Scientist: The target is a PEP-CTERM protein-sorting domain-containing protein from Oxalicibacterium flavum, possibly just one domain of it: MILAGVLAVSCVGAYAANYDVDLGSPSPNGTYSGVFGGTQSVAGAFEDTFTFTPAVSGWALGSLITTSLNAYDDIEFTSATLNGVPFSFGNQGGGQYGFTTVSFLEGPLVIKVFGIAGPALAVGSAMAAAYSGTLSISAVPEPETYAMMLAGLGVFGFMARRRRKNEEREKEGAEPAMA

The starting design is a 70-residue minibinder: SKLKKVLEKAKELAKEYPPVIAAGLALKEIIDLYDSGEADKKETLEALRELKKIFPDDDNISLIIKFFEQ

A model of the two together, with the target as the first chain:
């Protein structure tokens, strides 16, 4: 039975990789922060998964950037999540940047990155591109308390800008990505 | 300037809120001003560098600085 060709066909998919990232020790203010990244050497779809240690719970922020040098050695993010919280992406100069809203999350923290390596190249072409990301998290004991403080206290005019009849929805937490 | 006000607000929030909340809100506001055209690349980088001084332990700020410098 010659199934080698079938196995070769089954290998023509998106590339997936799994990484473990050590956030290390927190700073004196209780913040863990770490840098991660991925590289791609073959054009095509990819999925990278980053699992962070230690398994810390708290207020988290993730960010991503591309570091592409030219139109061919390039990465395009299609989506990304931090424990299911989506990244929002912006574009500048042919590159992408992105970050999540600040959200209270329970560890373990996991970032999944989906993208296309070398989108201007034929799938399977040799290439070399990279992206980088960062995760930070402030460990805190009582997330409802901070959410109420952000939503209800009106510090420096926050409440003056939000004078609509949706006040009861402010308790769902801060809208940290809003200006 | 609006960017200066964002930085002053970040310092005030840092007195009462977890660092990631204060840094994250400020980062978002700085980037929103860039995306709206109210701040140019140079002004945005200067503001991000000042924000990093306020929150030296948050690598997210450093990453976004790297993006705008490349």
């Amino acid at each position: 039975m010659i199934l080698a060709g079938v196995l070769a066909v089954s290998c023509v998919g998106a590339y997936a990789a799994n990484y473990d990232v050590d956030l290390g020790s927190p700073s004196p203010n209780g913040t863990y922060s770490g840098v991660f990244g991925g590289t791609q050497s073959v054009a095509g779809a990819f999925e990278d998964t980053f699992t962070f240690t230690p398994a810390v719970s708290g207020w988290a922020l993730g960010s991503l950037i591309t570091t592409s040098l030219n139109a061919y050695d390039d990465i395009e993010f299609t989506s990304a999540t931090l424990n299911g919280v989506p990244f929002s992406f912006g574009n500048q100069g042919g590159g992408q940047y992105g970050f999540t809203t600040v959200s209270f999350l329970e560890g373990p923290l996991v970032i999944k990155v989906f993208g296309i390596a070398g989108p201007a190249l034929a799938v399977g072409s040799a290439m070399a591109a990279a992206y980088s990301g960062t995760l930070s998290i402030s460990a805190v004991p009582e997330p409802e308390t901070y959410a109420m403080m952000l939503a209800g206290l009106g510090v420096f005019g926050f409440m003056a800008r939000r004078r609509r009849k949706n006040e009861e929805r402010e308790k769902e937490g801060a809208e940290p990505a809003m200006a | 300037s609006k960017l200066k006000k964002v930085l002053e607000k970040a310092k005030e929030l840092a007195k009462e809120y977890p660092p990631v909340i204060a840094a994250g809100l400020a980062l978002k506001e700085i980037i929103d001003l860039y995306d709206s055209g109210e701040a140019d690349k140079k002004e945005t980088l200067e503001a991000l560098r000042e924000l990093k001084k306020i929150f030296p332990d948050d690598d997210n700020i450093s990453l976004i600085i790297k993006f705008f410098e490349q």

Where does it sit?

Colleague: Mainly across the target's strands. Binder helix 4 sets Asn60, Leu63 and Phe67 against a surface that includes target Ser63, Ile65, Tyr97 and Thr134. Helix 2 runs from target Trp59 to Phe99 and Gln92, and the preceding loop reaches target Met149. All structures here are computed, and each verdict on binding comes from calculation rather than measurement.

Scientist: How does the opening round, P19R+L63I+I64S, fare?

Colleague: Computed binding drops sharply, and the variant cannot be placed reliably. Binder Pro19 lay against target Asn29, Leu63 spanned target Ser63 to Ile65 and Ser132 to Thr134, and Ile64 grazed the surface. Reshaping one hydrophobic side chain and making its neighbour polar may unseat helix 4, though the replacements cannot be separated.

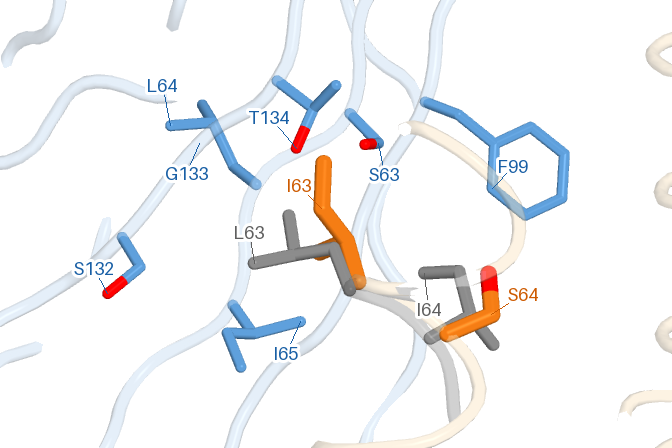
L63I+I64S laid onto the earlier pose near target Ser63, Ile65 and Phe99, with old side chains gray, new ones orange and target residues blue. Here and below, any dashes link polar atoms that lie close in one sampled model; the text follows the consensus of the predictions, so the two can differ.

Scientist: What about E12W+E16I+N60F?

Colleague: The predicted effect is strongly negative, with no dependable pose. Binder Glu12 and Glu16, on helix 1, made little or no contact. Asn60, however, hydrogen-bonded to the backbone of target Leu61 and Ser63 and the hydroxyls of Ser63 and Ser136. Phenylalanine cannot supply those bonds, making it the likeliest cause.

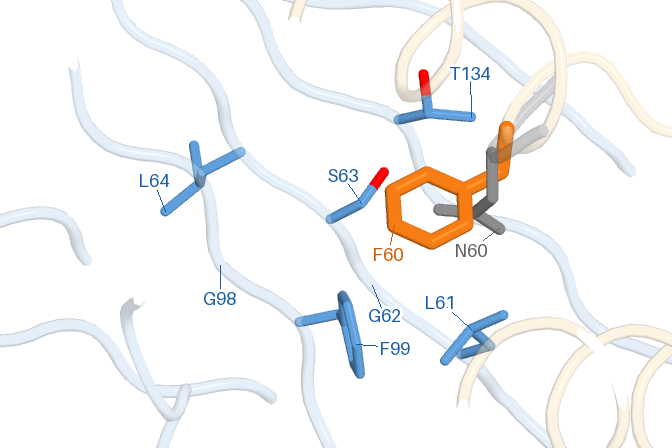
N60F laid onto the earlier pose near target Leu61, Ser63 and Thr134.

Scientist: And L27A+D35T, both on helix 2?

Colleague: Computed binding goes far down, leaving the placement uncertain. Binder Leu27 only brushed target Leu61, while Asp35 hydrogen-bonded to target Tyr97. Threonine may not reach that hydroxyl, or alanine may weaken the binder's internal packing.

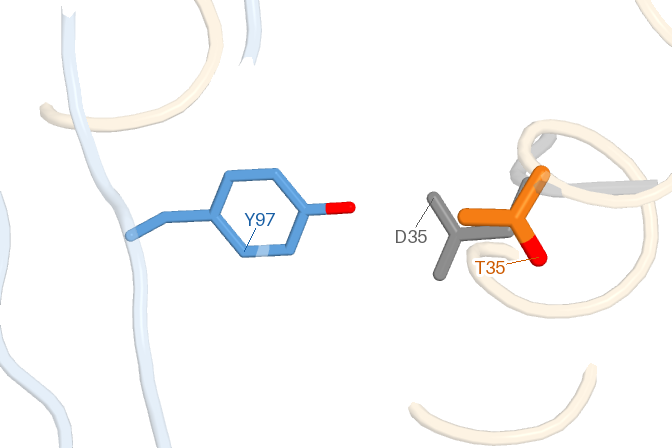
D35T laid onto the earlier pose beside target Tyr97.

Scientist: What does I31L+N60S do?

Colleague: Its predicted effect is negative. Binder Leu31 keeps isoleucine's contacts with target Tyr97 and Phe99. Binder Ser60 hydrogen-bonds to target Thr134 and Ser136 but gives up Leu61 and Ser63. Serine seems too short to bridge the neighbouring strands as asparagine does.

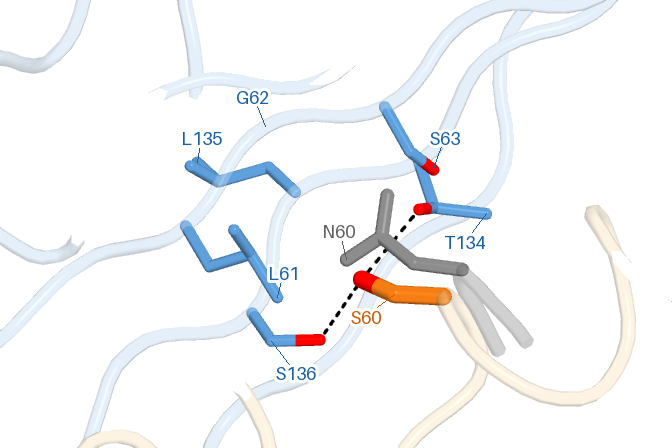
N60S among target Leu61, Ser63, Thr134 and Ser136.

Scientist: How about I31V+K41N+Q70E?

Colleague: Computed binding falls steeply. Binder Val31 still meets target Tyr97 and Phe99, and position 41, on helix 3, still skims target Gln92. The visible loss is the hydrogen bond from the binder's terminal Gln70 to the backbone of target Thr66. Glutamate lacks the amide's donor group, but that may not explain so large a fall.

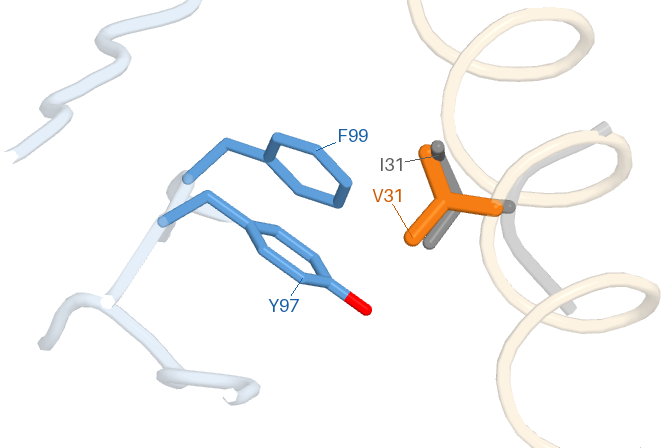
I31V beside target Tyr97 and Phe99.

Scientist: What comes of E12T+E16M+K28R?

Colleague: Computed binding goes down. Binder Arg28, on helix 2, retains lysine's contact with target Phe99 and adds a hydrogen bond to the backbone of target Thr100. Neither new helix 1 residue engages the target steadily. The contacts don't explain the decline.

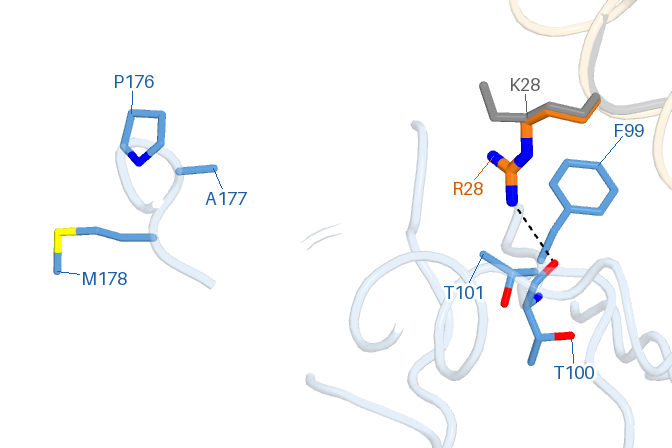
K28R near target Phe99, Thr100 and Thr101.

Scientist: And the round with L25Q+N60D?

Colleague: It has a large negative predicted effect, and no trustworthy complex emerges. Aspartate resembles binder Asn60 in shape, but its side chain cannot donate hydrogen bonds and would bring charge against the target's backbone. Binder Leu25 hardly reached target Leu150, though a polar replacement there could also contribute.

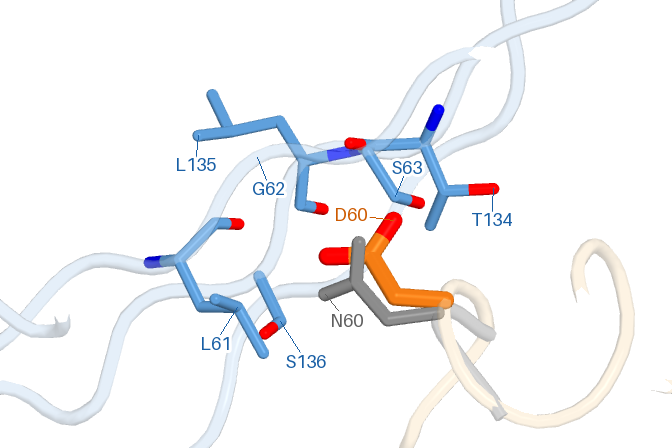
N60D laid onto the earlier pose near target Leu61, Ser63 and Ser136.

Scientist: What happens with K41L+F67Y?

Colleague: Computed binding goes down heavily, and the pose becomes unreliable. Binder Phe67 nestled among target Ile65, Gln92, Gly95, Gln96 and Tyr97, where an added hydroxyl might lack room or a partner. Replacing binder Lys41 also removes a charge near target Gln92, so the cause is unresolved.

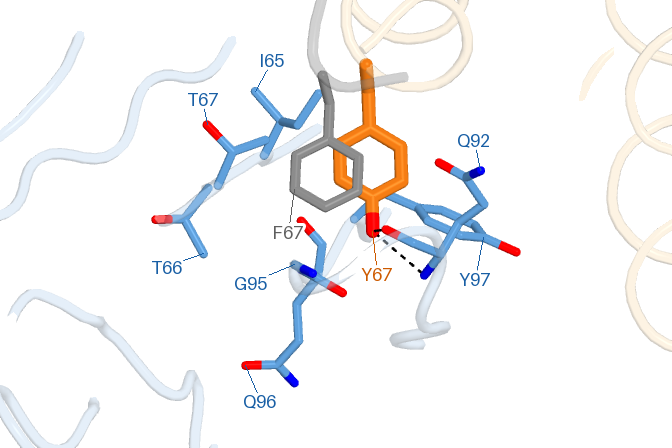
F67Y among target Ile65, Gln92, Gly95 and Tyr97.

Scientist: How does D32G+N60T+F67I compare?

Colleague: The predicted effect is very negative, without a settled pose. Binder Asp32 had no lasting contact, though glycine could loosen its helix. Threonine probably cannot reproduce binder Asn60's hydrogen bonds, nor isoleucine the broad, flat face of Phe67.

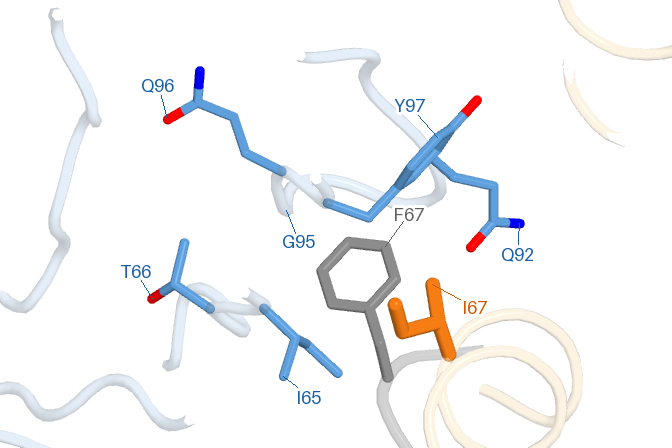
F67I near target Ile65, Gln92 and Tyr97.

Scientist: What about K28I+Q70L?

Colleague: Computed binding declines. Binder Ile28 only grazes target Phe99, where lysine rested, and Leu70 exchanges the backbone hydrogen bond at target Thr66 for contact with Thr67. Binder Leu27 gains target Phe99, but binder Asn60 and Lys66 lose their packing against target Ser63 and Ile65, respectively. The new hydrophobic contacts apparently don't compensate.

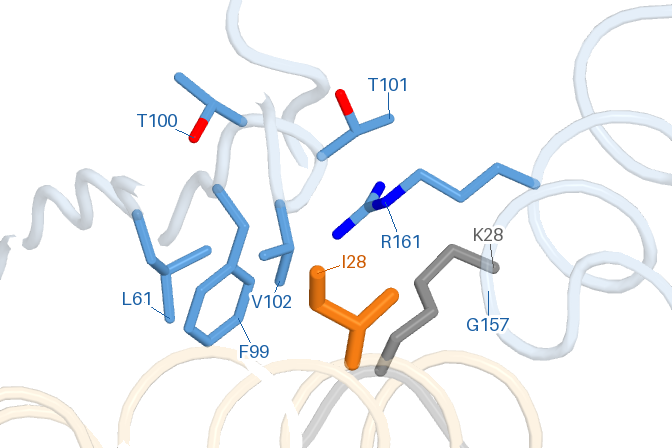
K28I near target Leu61, Phe99, Thr101 and Val102.

Scientist: And Y34L+K41Y?

Colleague: That sends computed binding far down, with no credible placement. Binder Tyr34, on helix 2, leaned on target Gln92, with binder Lys41 nearby. Leucine may be a poor partner for that polar amide, and a ring at 41 might crowd it.

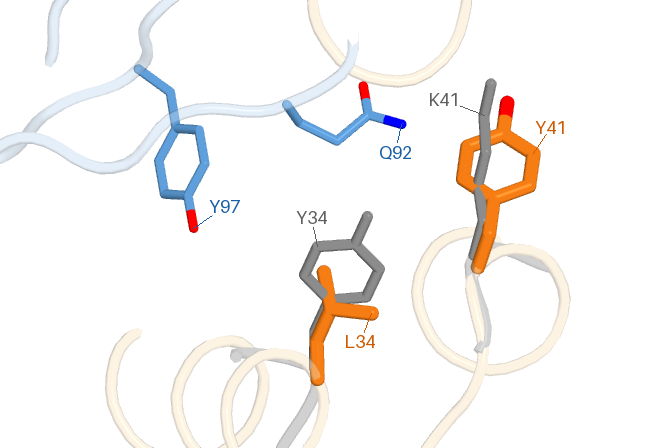
Y34L+K41Y laid onto the earlier pose beside target Gln92 and Tyr97.

Scientist: What does L25S+D32E+K66E give?

Colleague: Computed binding is essentially unchanged, so the starting design remains the incumbent. Binder position 25 trades a faint touch on target Leu150 for one on Val102, position 32 stays free, and Glu66 loses lysine's contact with target Ile65. That contact looks dispensable, as does a hydrophobic side chain at 25.

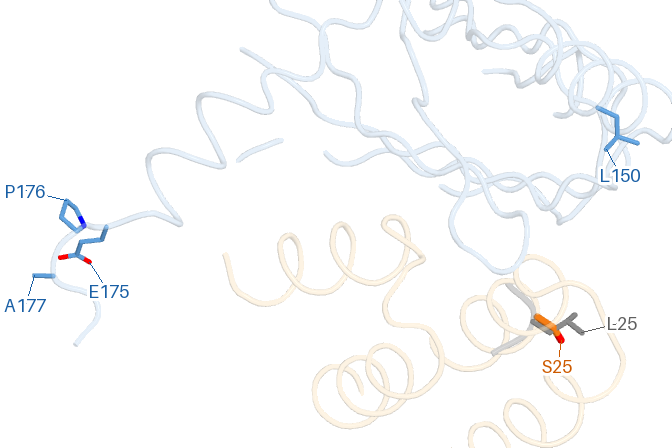
L25S with target Leu150, Glu175, Pro176 and Ala177.

Scientist: How about I21V+D59V?

Colleague: Computed binding goes up, and this becomes the incumbent. Binder Val21, on helix 2, keeps target Trp59 and Val102 but releases Leu150. On helix 4, binder Val59 loses aspartate's hydrogen bonds to target Ser33 and its contact with Val35, while still resting on Ser33 and Thr134. Binder Asn60 gains a hydrogen bond to target Thr134, and binder Phe68 meets target Tyr97. Removing a charge may make this patch easier to bury, although neither replacement appears alone.

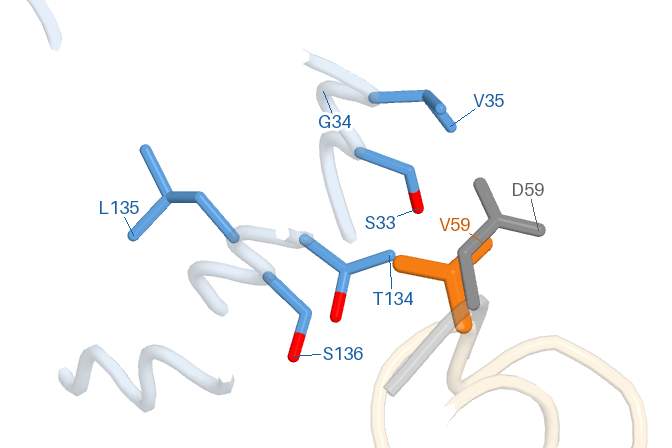
D59V beside target Ser33, Val35 and Thr134.

Scientist: On that incumbent, what does I31G+Y34H+K41R do?

Colleague: The predicted effect is positive, and all three carry forward. Binder Gly31 gives up packing against target Tyr97 and Phe99, but its backbone hydrogen-bonds to Tyr97. Binder His34 touches and hydrogen-bonds to both target Gln92 and Tyr97, while binder Arg41 settles against Gln92. Binder Ile64 and Phe68 gain target Phe99 and Gln92, respectively, as binder Pro19 and Val20 shed some contacts. Removing the side chain at 31 may let the polar partners approach more closely, but the gain belongs to the set.

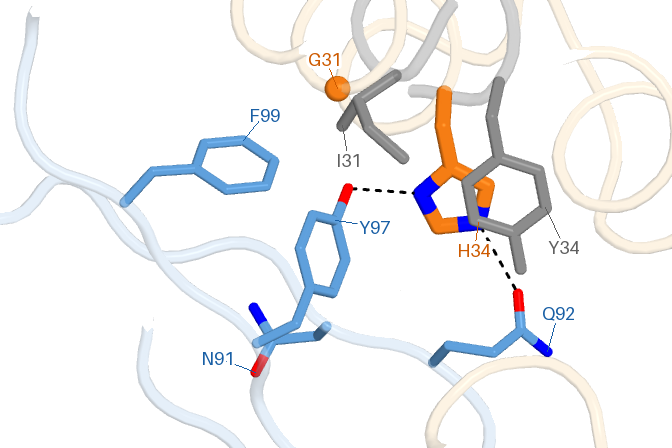
Y34H+I31G near target Gln92, Tyr97 and Phe99.

Scientist: What happens with D35Y+L63F?

Colleague: Computed binding drops a long way. Binder Tyr35 reaches target Gly90, which aspartate only skimmed. Binder Phe63 keeps most of leucine's partners but loses target Ser63, and binder Asn60 loses its packing and backbone hydrogen bond there too. The larger ring may prop helix 4 away from the strand, though Tyr35 could share the blame.

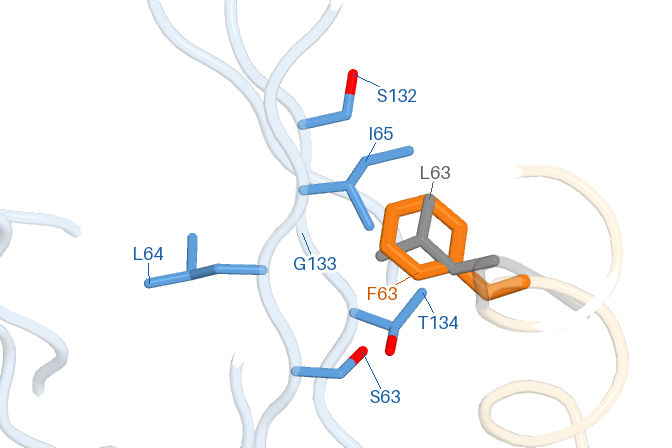
L63F among target Ser63, Ile65, Ser132 and Thr134.

Scientist: And K28H+S36K?

Colleague: The predicted effect is about neutral, and the incumbent stays. Binder His28 adds target Phe99 to the Thr101 contact that lysine now makes, while position 36, also on helix 2, remains unengaged. Binder Pro19 regains target Asn29, but Asn60 loses its bond to the backbone of target Ser63. These shifts may cancel.

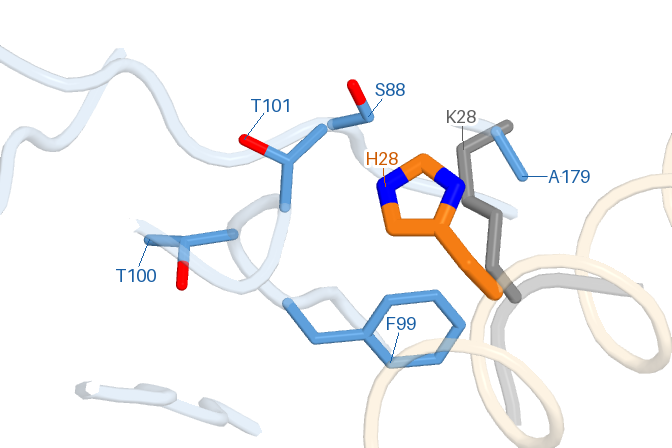
K28H near target Phe99, Thr100 and Thr101.

Scientist: How does Y17F+G24K fare?

Colleague: Computed binding plunges, and no convincing pose remains. Binder Tyr17, in the loop, lay against target Met149 and Gly152, and phenylalanine removes only its hydroxyl. Binder Gly24, on helix 2, sat near target Leu61 and Val102. A long, charged lysine may not fit there, though the hydroxyl could matter too.

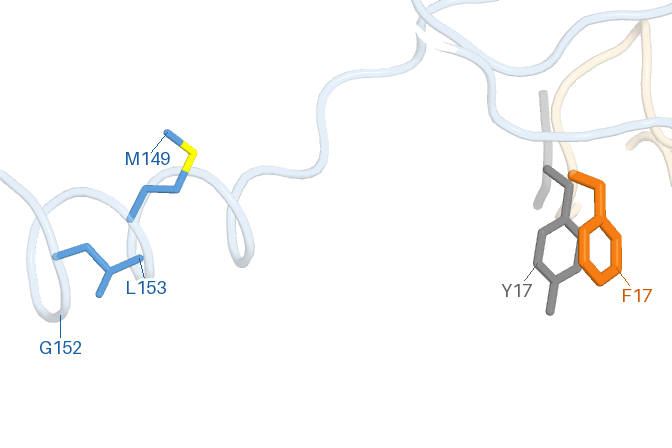
Y17F beside target Met149, Gly152 and Leu153.

Scientist: What about V59T+L63I+F68H?

Colleague: The predicted effect is strongly negative. Each helix 4 replacement drops a partner: Thr59 loses target Ser33, Ile63 loses target Ser63, and His68 loses target Gln92. Added contacts at binder Pro19 and Val20 don't rescue it. This helix face seems sensitive to shape and polarity, with leucine's branching perhaps fitting better than isoleucine's.

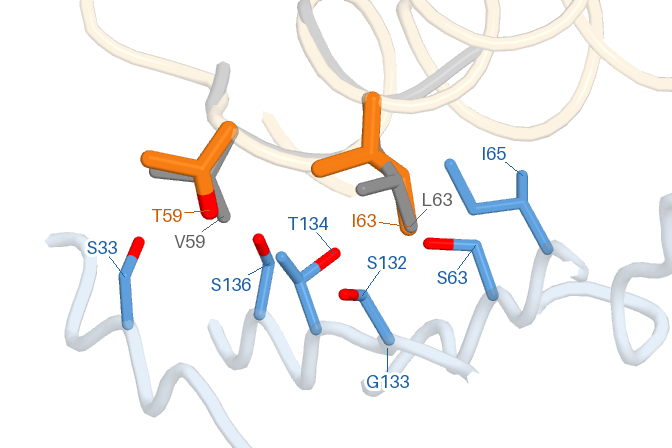
L63I+V59T near target Ser33, Ser63, Ile65 and Thr134.

Scientist: Which design comes out best overall?

Colleague: The one carrying I21V+I31G+Y34H+K41R+D59V. Its predicted binding is far better than the start's, and its interface is modelled with confidence. Its sequence is: SKLKKVLEKAKELAKEYPPVVAAGLALKEIGDLHDSGEADRKETLEALRELKKIFPDDVNISLIIKFFEQ

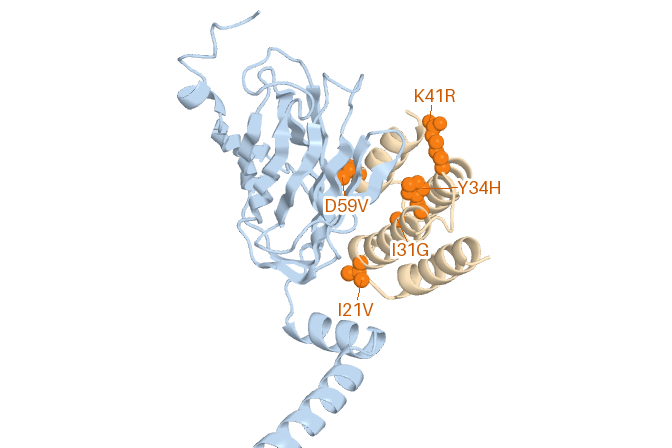
The whole final complex, with the target pale blue, the binder pale orange and side chains that differ from the start as orange spheres.

Scientist: So what does this target want from a binder?

Colleague: The predictions favor a polar anchor surrounded by closely fitting hydrophobic side chains. On binder helix 4, that means asparagine at 60, whose neutral amide links target Ser63, Thr134 and Ser136. Around it belong valine at 59, leucine at 63 across the strands, isoleucine at 64 against target Phe99, and phenylalanines at 67 and 68 against target Gln92 and Tyr97.

Those last two target residues also suit the combination of binder Gly31, His34 and Arg41, which offers room and polar partners. At the other end, binder Val20 and Val21 provide compact packing near target Ala60 and Trp59, and binder Tyr17 covers target Met149.

Since the replacements come in groups, the cautions are inferences. The predictions argue against replacing binder Asn60, reshaping Leu63 or Phe67 even conservatively, or putting a long, charged side chain at 24. Binder positions 25, 32, 36 and 66 look tolerant of some changes, but an extra contact at the edge is no assurance of higher computed binding.